Shaping a minibinder for an IS200-like transposase domain

The surface this binder covers is a broad stretch of helices and loops, where lysines mingle with hydrophobic side chains. It belongs to a transposase IS200-like domain-containing protein from the Chryseobacterium group. Every structure and every effect on binding described here comes from computation, not measurement.

Target sequence, possibly one domain of the protein: MINTESFEFDSVYHIFSHVNGKELIFREETNYQFFLKQLDKYILPIADIYSYCLLPNHFHVLLRFKNIEGVNVENEHQSLMKNFGNFLNSYAKAFNKRYNRKGALFLNAVKRKKISDEKYLLKVVHYIHNNPVNHGFVNNIDQWKHSSYNSYLNPEKESKLNRKEIMQYFDSLDVFKNYHHSNVEYDFLNLD

Starting binder, 64 residues with three helices: MSKYWTPEDAGLSRDEQYDRQYERWQADQPSEPLTEEEERDFRAYFAGEPEDGETPEEFFESWQ

Predicted starting complex, target first:
């Protein structure tokens, strides 16, 4: 199984939905807002979130899981997966009610890849923020308001996003921005 | 999760067995009625009745 690595405490993951569904998971602006609210409610208590991109038919999240108090390490995968599942199910139920829809919205366990290398981490950040351009939704990465890129451009504003963890690898905001406009090879990511 | 285990899972690693059970559980959940908490979340974001006074737009800005 590709991109189905076990979840571990204190570890960084690129988590993403399956792309091959024809159905949109975001139909209107309030859906994106609600997804972020559920992400805050279910995931922020157990993770630092570094980056995200929400597109009409899929999502990407880059995060580091914390420890969950009272959970032995032998149960870490099950506990973290259950929490992520509660998040997605809370979204899916509301989506179904809002649109009078039936059935599962998310059909499989989320894809996830453990990130343990700094260079790879930064390539995933680049990929997530460039995803709206690469999928043809906008021409410039700063034009998609449902990704974390623009939050990084406003470092003085307090945010639920943990930007400092990523920004430590860049000497300045200008270097960060230049990196995002440079060409980066993704062939090793095996995403989508 | 045990009720979502099937014989097809035999031979998989512990975490792989959990993933198969999880997929079946996740597929079933959208058919379940909303809980009281889920109804509150729905009203706050889809019916324009936020409980804490924070609008969805204000909440979105907290990520920016």
């Amino acid at each position: 199984m590709i991109n189905t690595e076990s979840f571990e405490f204190d570890s960084v993951y690129h988590i993403f939905s399956h792309v091959n569904g024809k159905e949109l998971i975001f139909r209107e602006e309030t859906n994106y807002q609600f997804f972020l609210k559920q992400l805050d409610k279910y995931i922020l208590p157990i993770a630092d979130i570094y980056s995200y991109c929400l597109l009409p038919n899929h999502f990407h999240v880059l995060l580091r899981f914390k420890n969950i108090e009272g959970v032995n390490v032998e149960n870490e995968h099950q506990s973290l997966m259950k929490n992520f599942g509660n998040f997605l199910n809370s979204y899916a139920k509301a989506f179904n009610k809002r649109y009078n829809r039936k059935g599962a919205l998310f059909l499989n366990a989320v894809k996830r890849k453990k990130i343990s290398d700094e260079k790879y981490l930064l390539k995933v950040v680049h990929y997530i923020h460039n995803n709206p351009v690469n999928h043809g939704f906008v021409n410039n990465i700063d034009q998609w308001k449902h990704s974390s890129y623009n939050s990084y451009l406003n470092p003085e504003k307090e945010s639920k996003l943990n930007r400092k963890e990523i920004m430590q690898y860049f000497d300045s905001l200008d270097v960060f921005k230049n990196y995002h406009h440079s060409n980066v090879e993704y062939d090793f990511l095996n995403l989508d | 999760m045990s009720k979502y285990w099937t014989p097809e899972d035999a031979g998989l690693s512990r975490d792989e067995q959990y993933d198969r059970q999880y997929e079946r559980w996740q597929a079933d959940q959208p058919s379940e009625p909303l809980t009281e908490e889920e109804e509150r979340d729905f009203r706050a974001y889809f019916a324009g009745e936020p409980e804490d006074g924070e609008t969805p737009e204000e909440f979105f800005e907290s990520w920016q």

Each round applies swaps to the best binder so far, called the reference, and compares the result with it.

Round 1. What does Y45S do in the binder's second helix? Prediction: it is expected to hurt badly. Tyrosine lies against target Gln33, Phe34 and Lys37, while serine reaches only Phe34. The small side chain probably leaves too much of this patch uncovered.

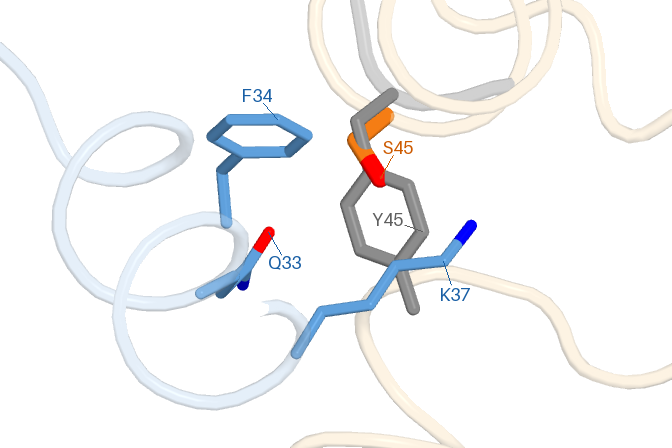
Y45S beside target Gln33, Phe34 and Lys37, with the old side chain gray, the new one orange and target residues blue. Each close-up shows one of several predicted models, with close polar atoms joined by dashes; only those that persist from model to model count as bonds in the text.

Round 2. How does L34M fare in the loop before that helix? Prediction: little change. Methionine keeps leucine's contact with target Lys93 and adds Lys97, but binder Phe59 loses target Leu36. The reference stays.

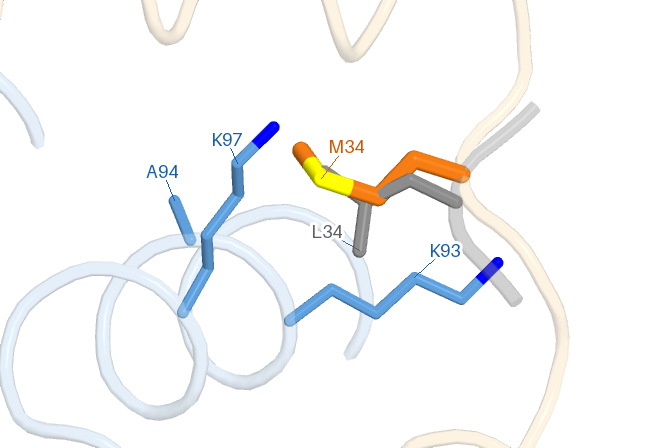
L34M near target Lys93, Ala94 and Lys97.

Round 3. What comes of D15L+Q26H+W63T? Prediction: the trio is expected to hurt. In the first helix, Leu15 gives up hydrogen bonds to target Ser6 and Gln78, while His26 gains bonds to target Asn89 and nearby backbone. In the third, Trp63 nestles among target Leu36, Leu39, Leu44, Ile49, Tyr52 and Leu161, where threonine makes no lasting contact. Emptying that pocket is a plausible cause, though untested alone.

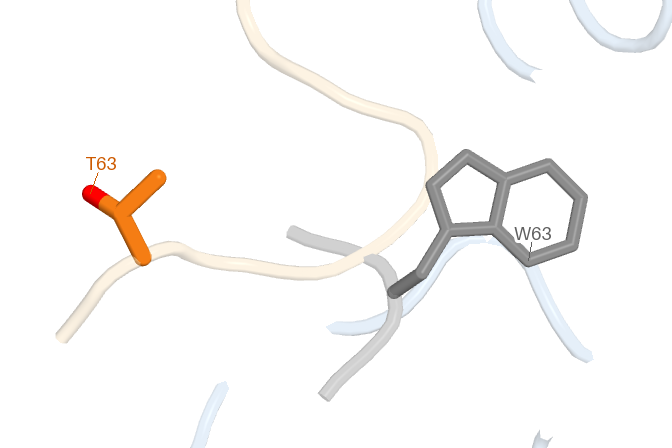
W63T, with the old binder overlaid on the new pose and no target residue near enough to draw.

Round 4. And R14F+E37S? Prediction: about level, so neither is kept. Phe14 drops arginine's hydrogen bonds to target Glu74 and Asn75 and only grazes Gln78. Ser37 trades a salt bridge with target Lys41 for a hydrogen bond. Neither original interaction seems essential.

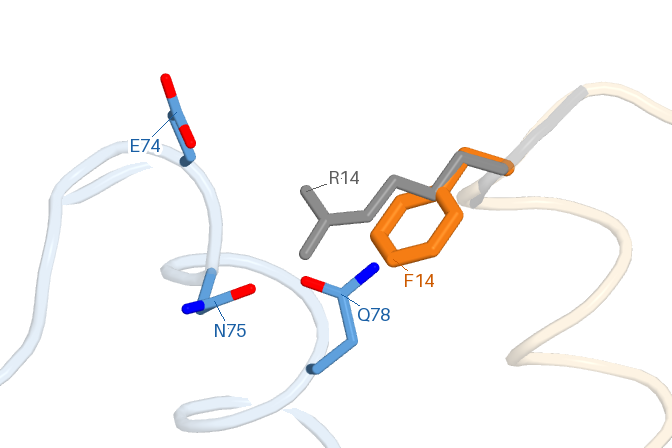
R14F with target Glu74, Asn75 and Gln78.

Round 5. What happens with F59K in the third helix? Prediction: this swap is expected to help, and it joins the reference. Phenylalanine rests against target Leu36, Lys37, Asp40 and Lys160. Lysine keeps the Lys37 contact and forms a salt bridge with Asp40, which apparently outweighs the like charge of nearby Lys160. Binder Asp41 also gains a salt bridge to target Lys37.

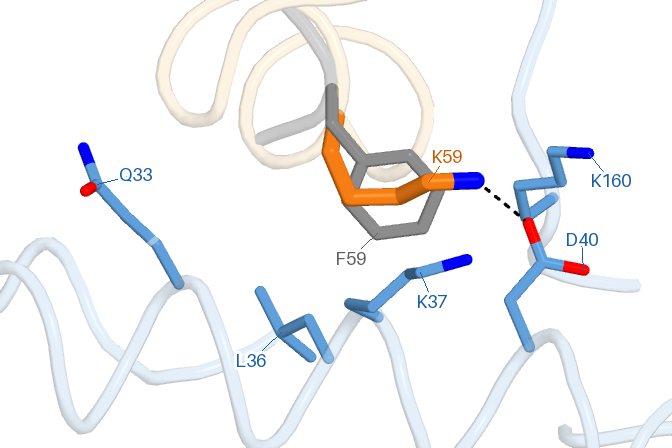
F59K among target Leu36, Lys37, Asp40 and Lys160.

Round 6. How does the second helix take D41Y+F46Q? Prediction: the pair is expected to hurt severely. Tyr41 still touches target Lys37 and Lys41 but loses aspartate's salt bridges to them. Gln46 keeps target Arg98 while letting go of Thr30 and Phe34. Lost charge pairing, lost aromatic packing or both could be responsible.

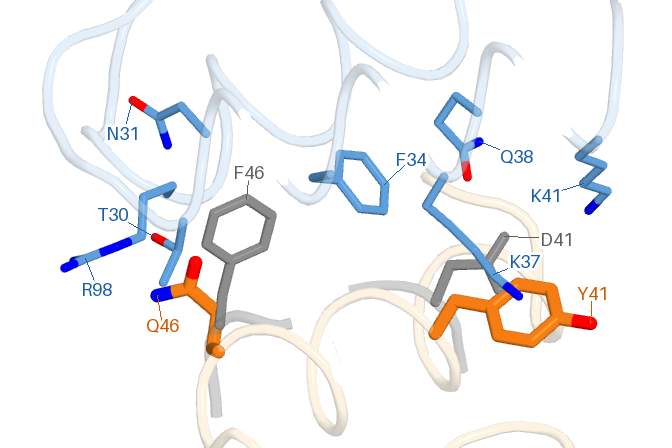
D41Y+F46Q with target Thr30, Phe34, Lys37, Lys41 and Arg98.

Round 7. Where does Q26K+K59F lead? Prediction: together they are expected to hurt. Lys26 bonds to the backbone of target Phe106, a residue glutamine only brushes in the reference. Phe59 regains its old contacts but forfeits the salt bridge with target Asp40. That reversal of round 5 may explain the drop, leaving the effect of Lys26 unclear.

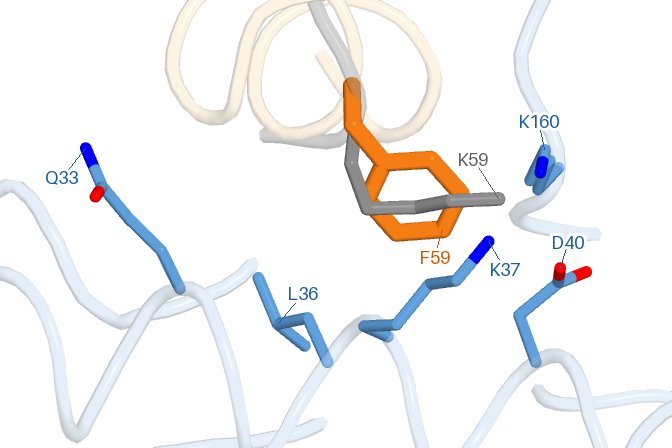
K59F beside target Leu36, Lys37, Asp40 and Lys160.

Round 8. What about Y45K? Prediction: it is expected to hurt a great deal. Lysine reaches target Phe34 and Lys37 but misses Gln33, and puts a positive charge beside Lys37. Taken with the serine result, this suggests the site needs a broad ring, which length alone cannot replace.

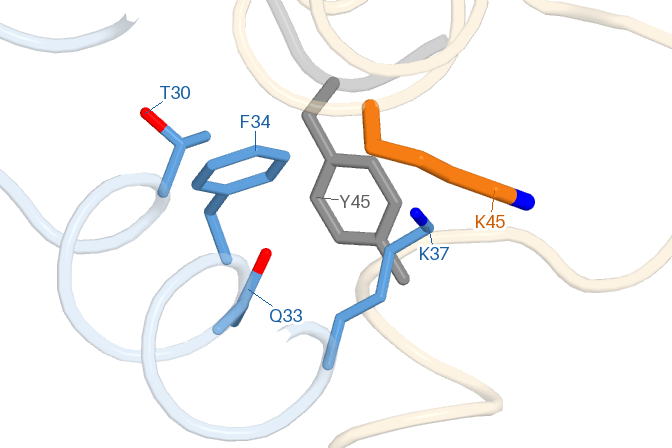
Y45K facing target Gln33, Phe34 and Lys37.

Round 9. What is the effect of D15H+Q29I+F42Y? Prediction: the set is expected to help, and all three swaps carry forward. His15 exchanges aspartate's hydrogen bonds to target Ser6 and Gln78 for one to the Thr4 backbone. Ile29 still meets target Asn89, and Tyr42 keeps target Ala94, Lys97 and Arg98. Binder Gln26 also gains bonds to the target backbone at Phe106 and Asn108. No single swap can be credited.

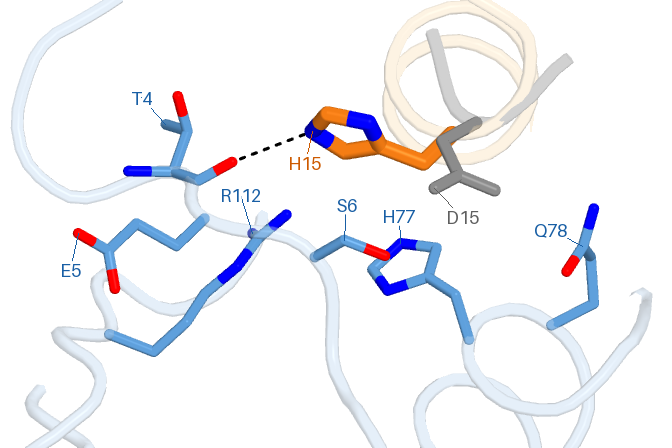
D15H near target Thr4, Ser6, His77 and Gln78.

Round 10. How about I29V+E37Q+E38T? Prediction: this combination is expected to hurt. Val29 adds a contact with target Lys93, but replacing the glutamates removes salt bridges to target Lys41 and Lys93. Since the binder tolerates losing Glu37 in round 4, suspicion leans toward Thr38, which only skims the target.

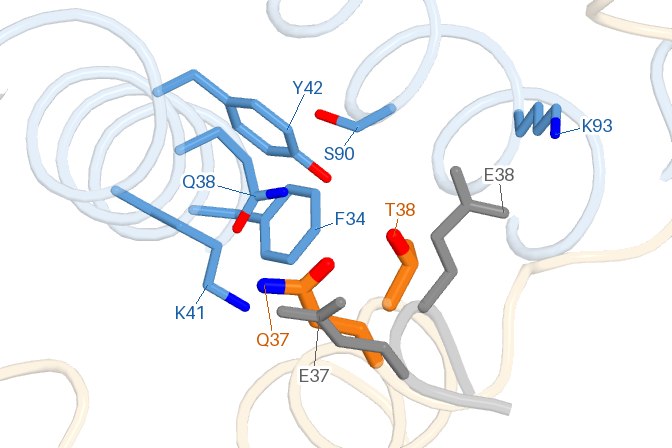
E38T and E37Q around target Phe34, Lys41, Ser90 and Lys93.

Round 11. What follows from I29N+S62K? Prediction: no real difference, and the reference stands. Asn29 adds a hydrogen bond to target Asn89, while binder Gln26 loses its bonds to the target backbone. Lys62 keeps serine's backbone-to-backbone bond with target Lys160, an interaction that needs no particular side chain.

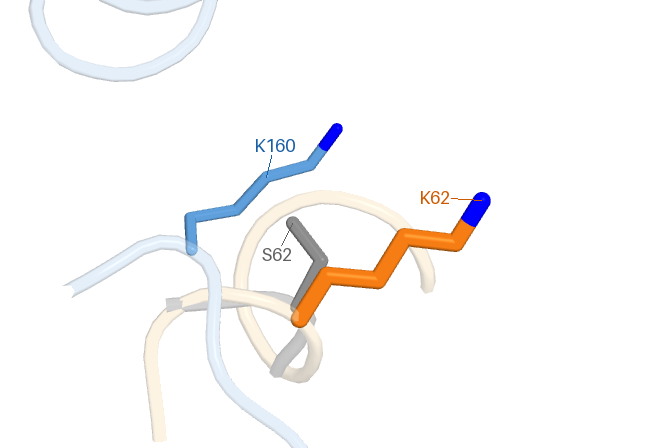
S62K next to target Lys160.

Round 12. What does L12F+Q26F+Q64L bring? Prediction: these swaps are expected to hurt heavily. Binder position 12, in a loop, has no stable contact either way. Phe26 spreads over target Gly85, Leu88 and Asn89 but loses glutamine's bonds to the Phe106 and Asn108 backbone. At the binder's tip, Leu64 loses hydrogen bonds to target Tyr52 and Arg163. The blame cannot be divided.

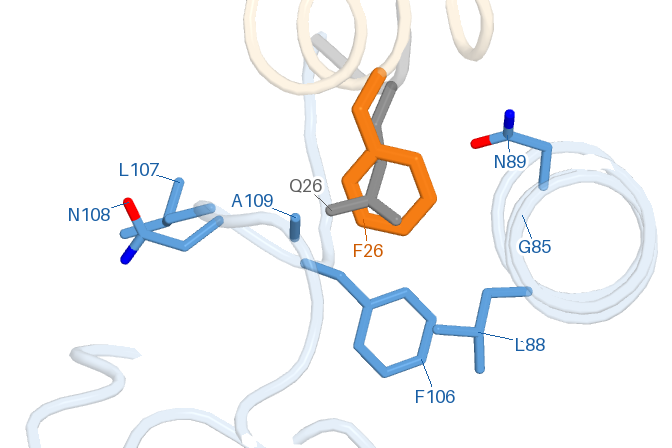
Q26F with target Gly85, Leu88, Asn89, Phe106 and Asn108.

Round 13. How does I29N+E39Y compare? Prediction: roughly a tie, so neither is adopted. Asn29 again bonds to target Asn89. Tyr39 leans on target Lys97 in place of glutamate's salt bridge, suggesting that this charge pair is replaceable.

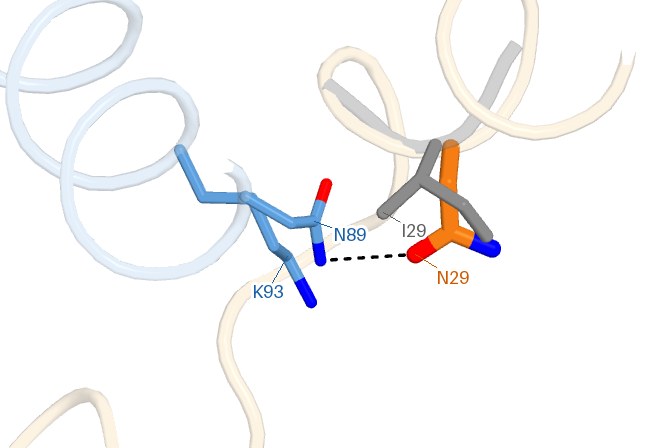
I29N beside target Asn89 and Lys93.

Round 14. What does the first helix make of H15R+Y18F? Prediction: essentially unchanged, leaving the reference in place. Arg15 adds a hydrogen bond to target Ser6 but sits near positively charged Arg112. Phe18 loses tyrosine's bond to the target Gln78 backbone yet still covers His77, Gln78 and Met81, so the ring may matter more than the hydroxyl.

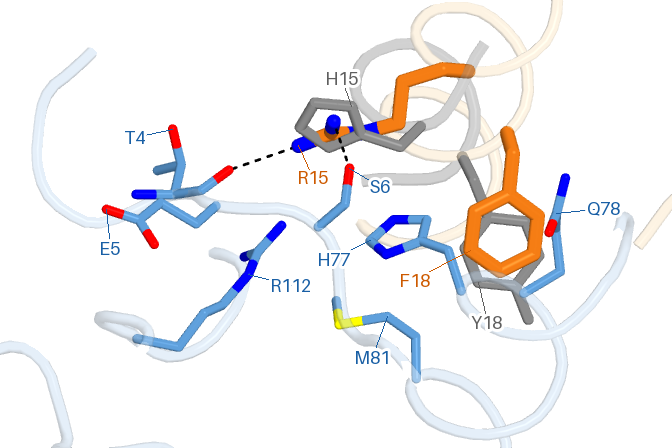
H15R+Y18F with target Ser6, His77, Gln78, Met81 and Arg112.

Round 15. What results from Q26M+P30D? Prediction: the pair is expected to help and enters the reference. Met26 trades hydrogen bonds to the target backbone for packing against Leu88, Asn89 and Phe106. Asp30 leaves proline's target neighbors Ala92, Asn96 and Ala104, instead touching Lys102 and bonding to the Gly103 backbone. A flexible hydrophobic chain and an acid near lysine both look suitable, but their contributions are not separated.

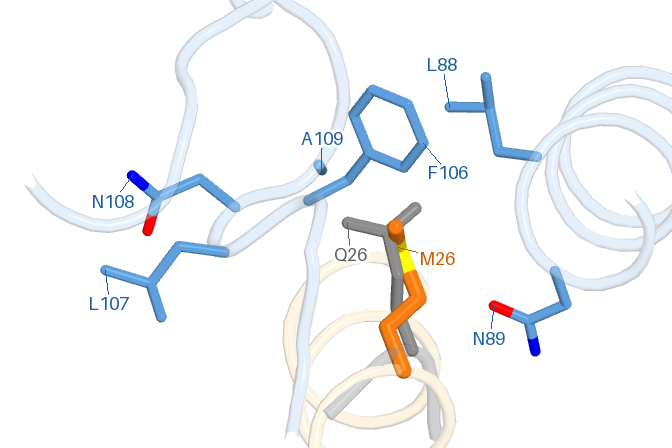
Q26M beside target Leu88, Asn89 and Phe106.

Round 16. And Y22H, in the same helix? Prediction: much the same, so tyrosine stays. Histidine loses target Gly85 but holds Met81 and Ala109, and a smaller ring seems sufficient.

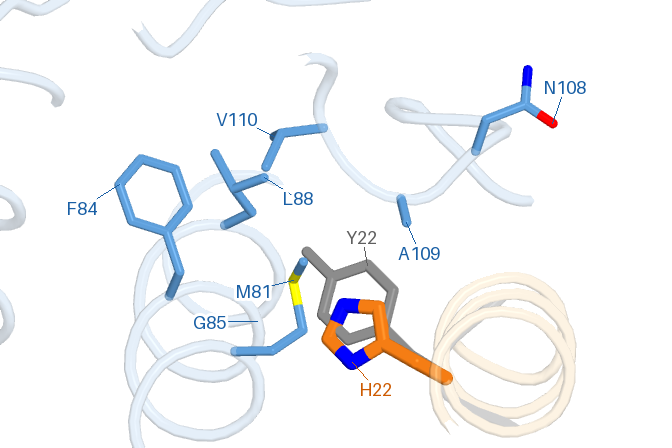
Y22H near target Met81, Gly85 and Ala109.

Round 17. What does E37N do? Prediction: no appreciable change, and glutamate remains. Like serine earlier, asparagine replaces the salt bridge to target Lys41 with a hydrogen bond. A neutral polar partner appears to be enough.

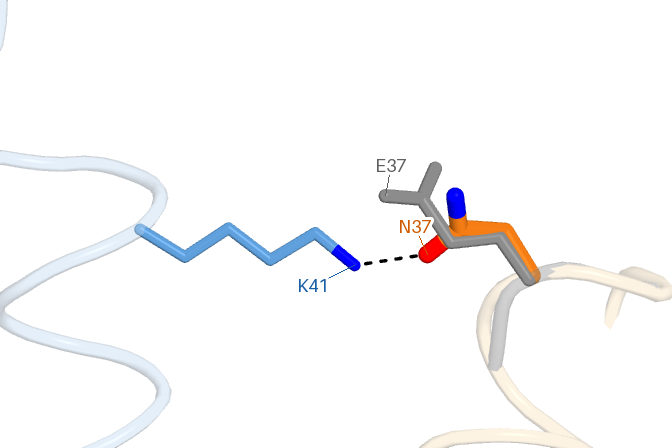
E37N with target Lys41.

Round 18. What is the outcome of Y18H+E23N+W63M? Prediction: the three are expected to hurt sharply. His18 loses target His77 and Met81, while Asn23 keeps glutamate's bond to the target Ala109 backbone. Met63 abandons tryptophan's pocket and just grazes target Ser159. This echoes round 3, though again other swaps may share the cost.

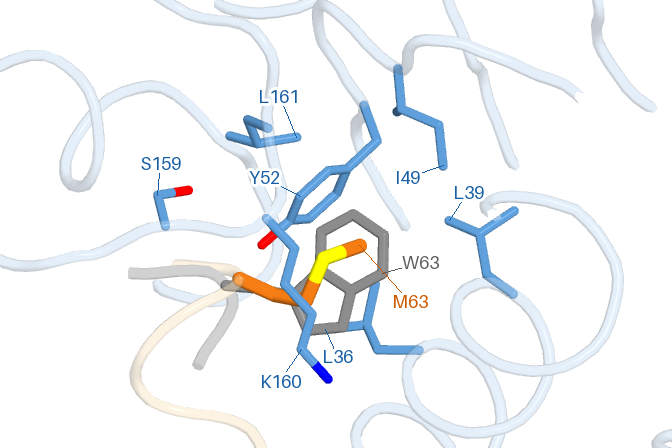
W63M with target Leu36, Leu39, Ile49, Tyr52, Ser159 and Leu161.

The best design overall comes from round 15 and carries D15H+Q26M+Q29I+P30D+F42Y+F59K. It is predicted to bind far better than the start, with a confidently modelled interface.

Final binder: MSKYWTPEDAGLSRHEQYDRQYERWMADIDSEPLTEEEERDYRAYFAGEPEDGETPEEKFESWQ

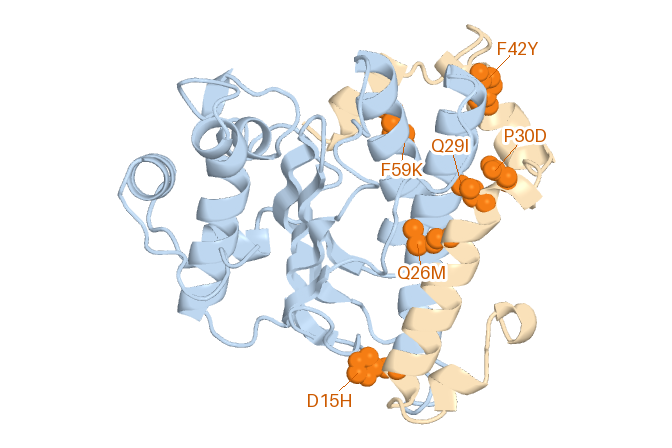
The final complex, with the target pale blue, the binder pale orange and side chains that differ from the start as orange spheres.

So what does this target want? The predictions most directly favor tyrosine at binder position 45, against target Phe34, and lysine at 59, paired with target Asp40. Combined swaps also point to tryptophan at 63 for the hydrophobic pocket, acids at 38 and 41 for the target's lysines, phenylalanine at 46 and a hydrogen-bonding glutamine at 64. Along the first helix they favor rings at 18 and 22 over target Met81, and methionine at 26 together with aspartate at 30. His15, Ile29 and Tyr42 are favored as a group.

Binder positions 14, 34, 37, 39 and 62 look more forgiving. The predictions argue against serine or lysine at 45, phenylalanine at 59, a smaller side chain at 63, and removing the acids at 38 or 41.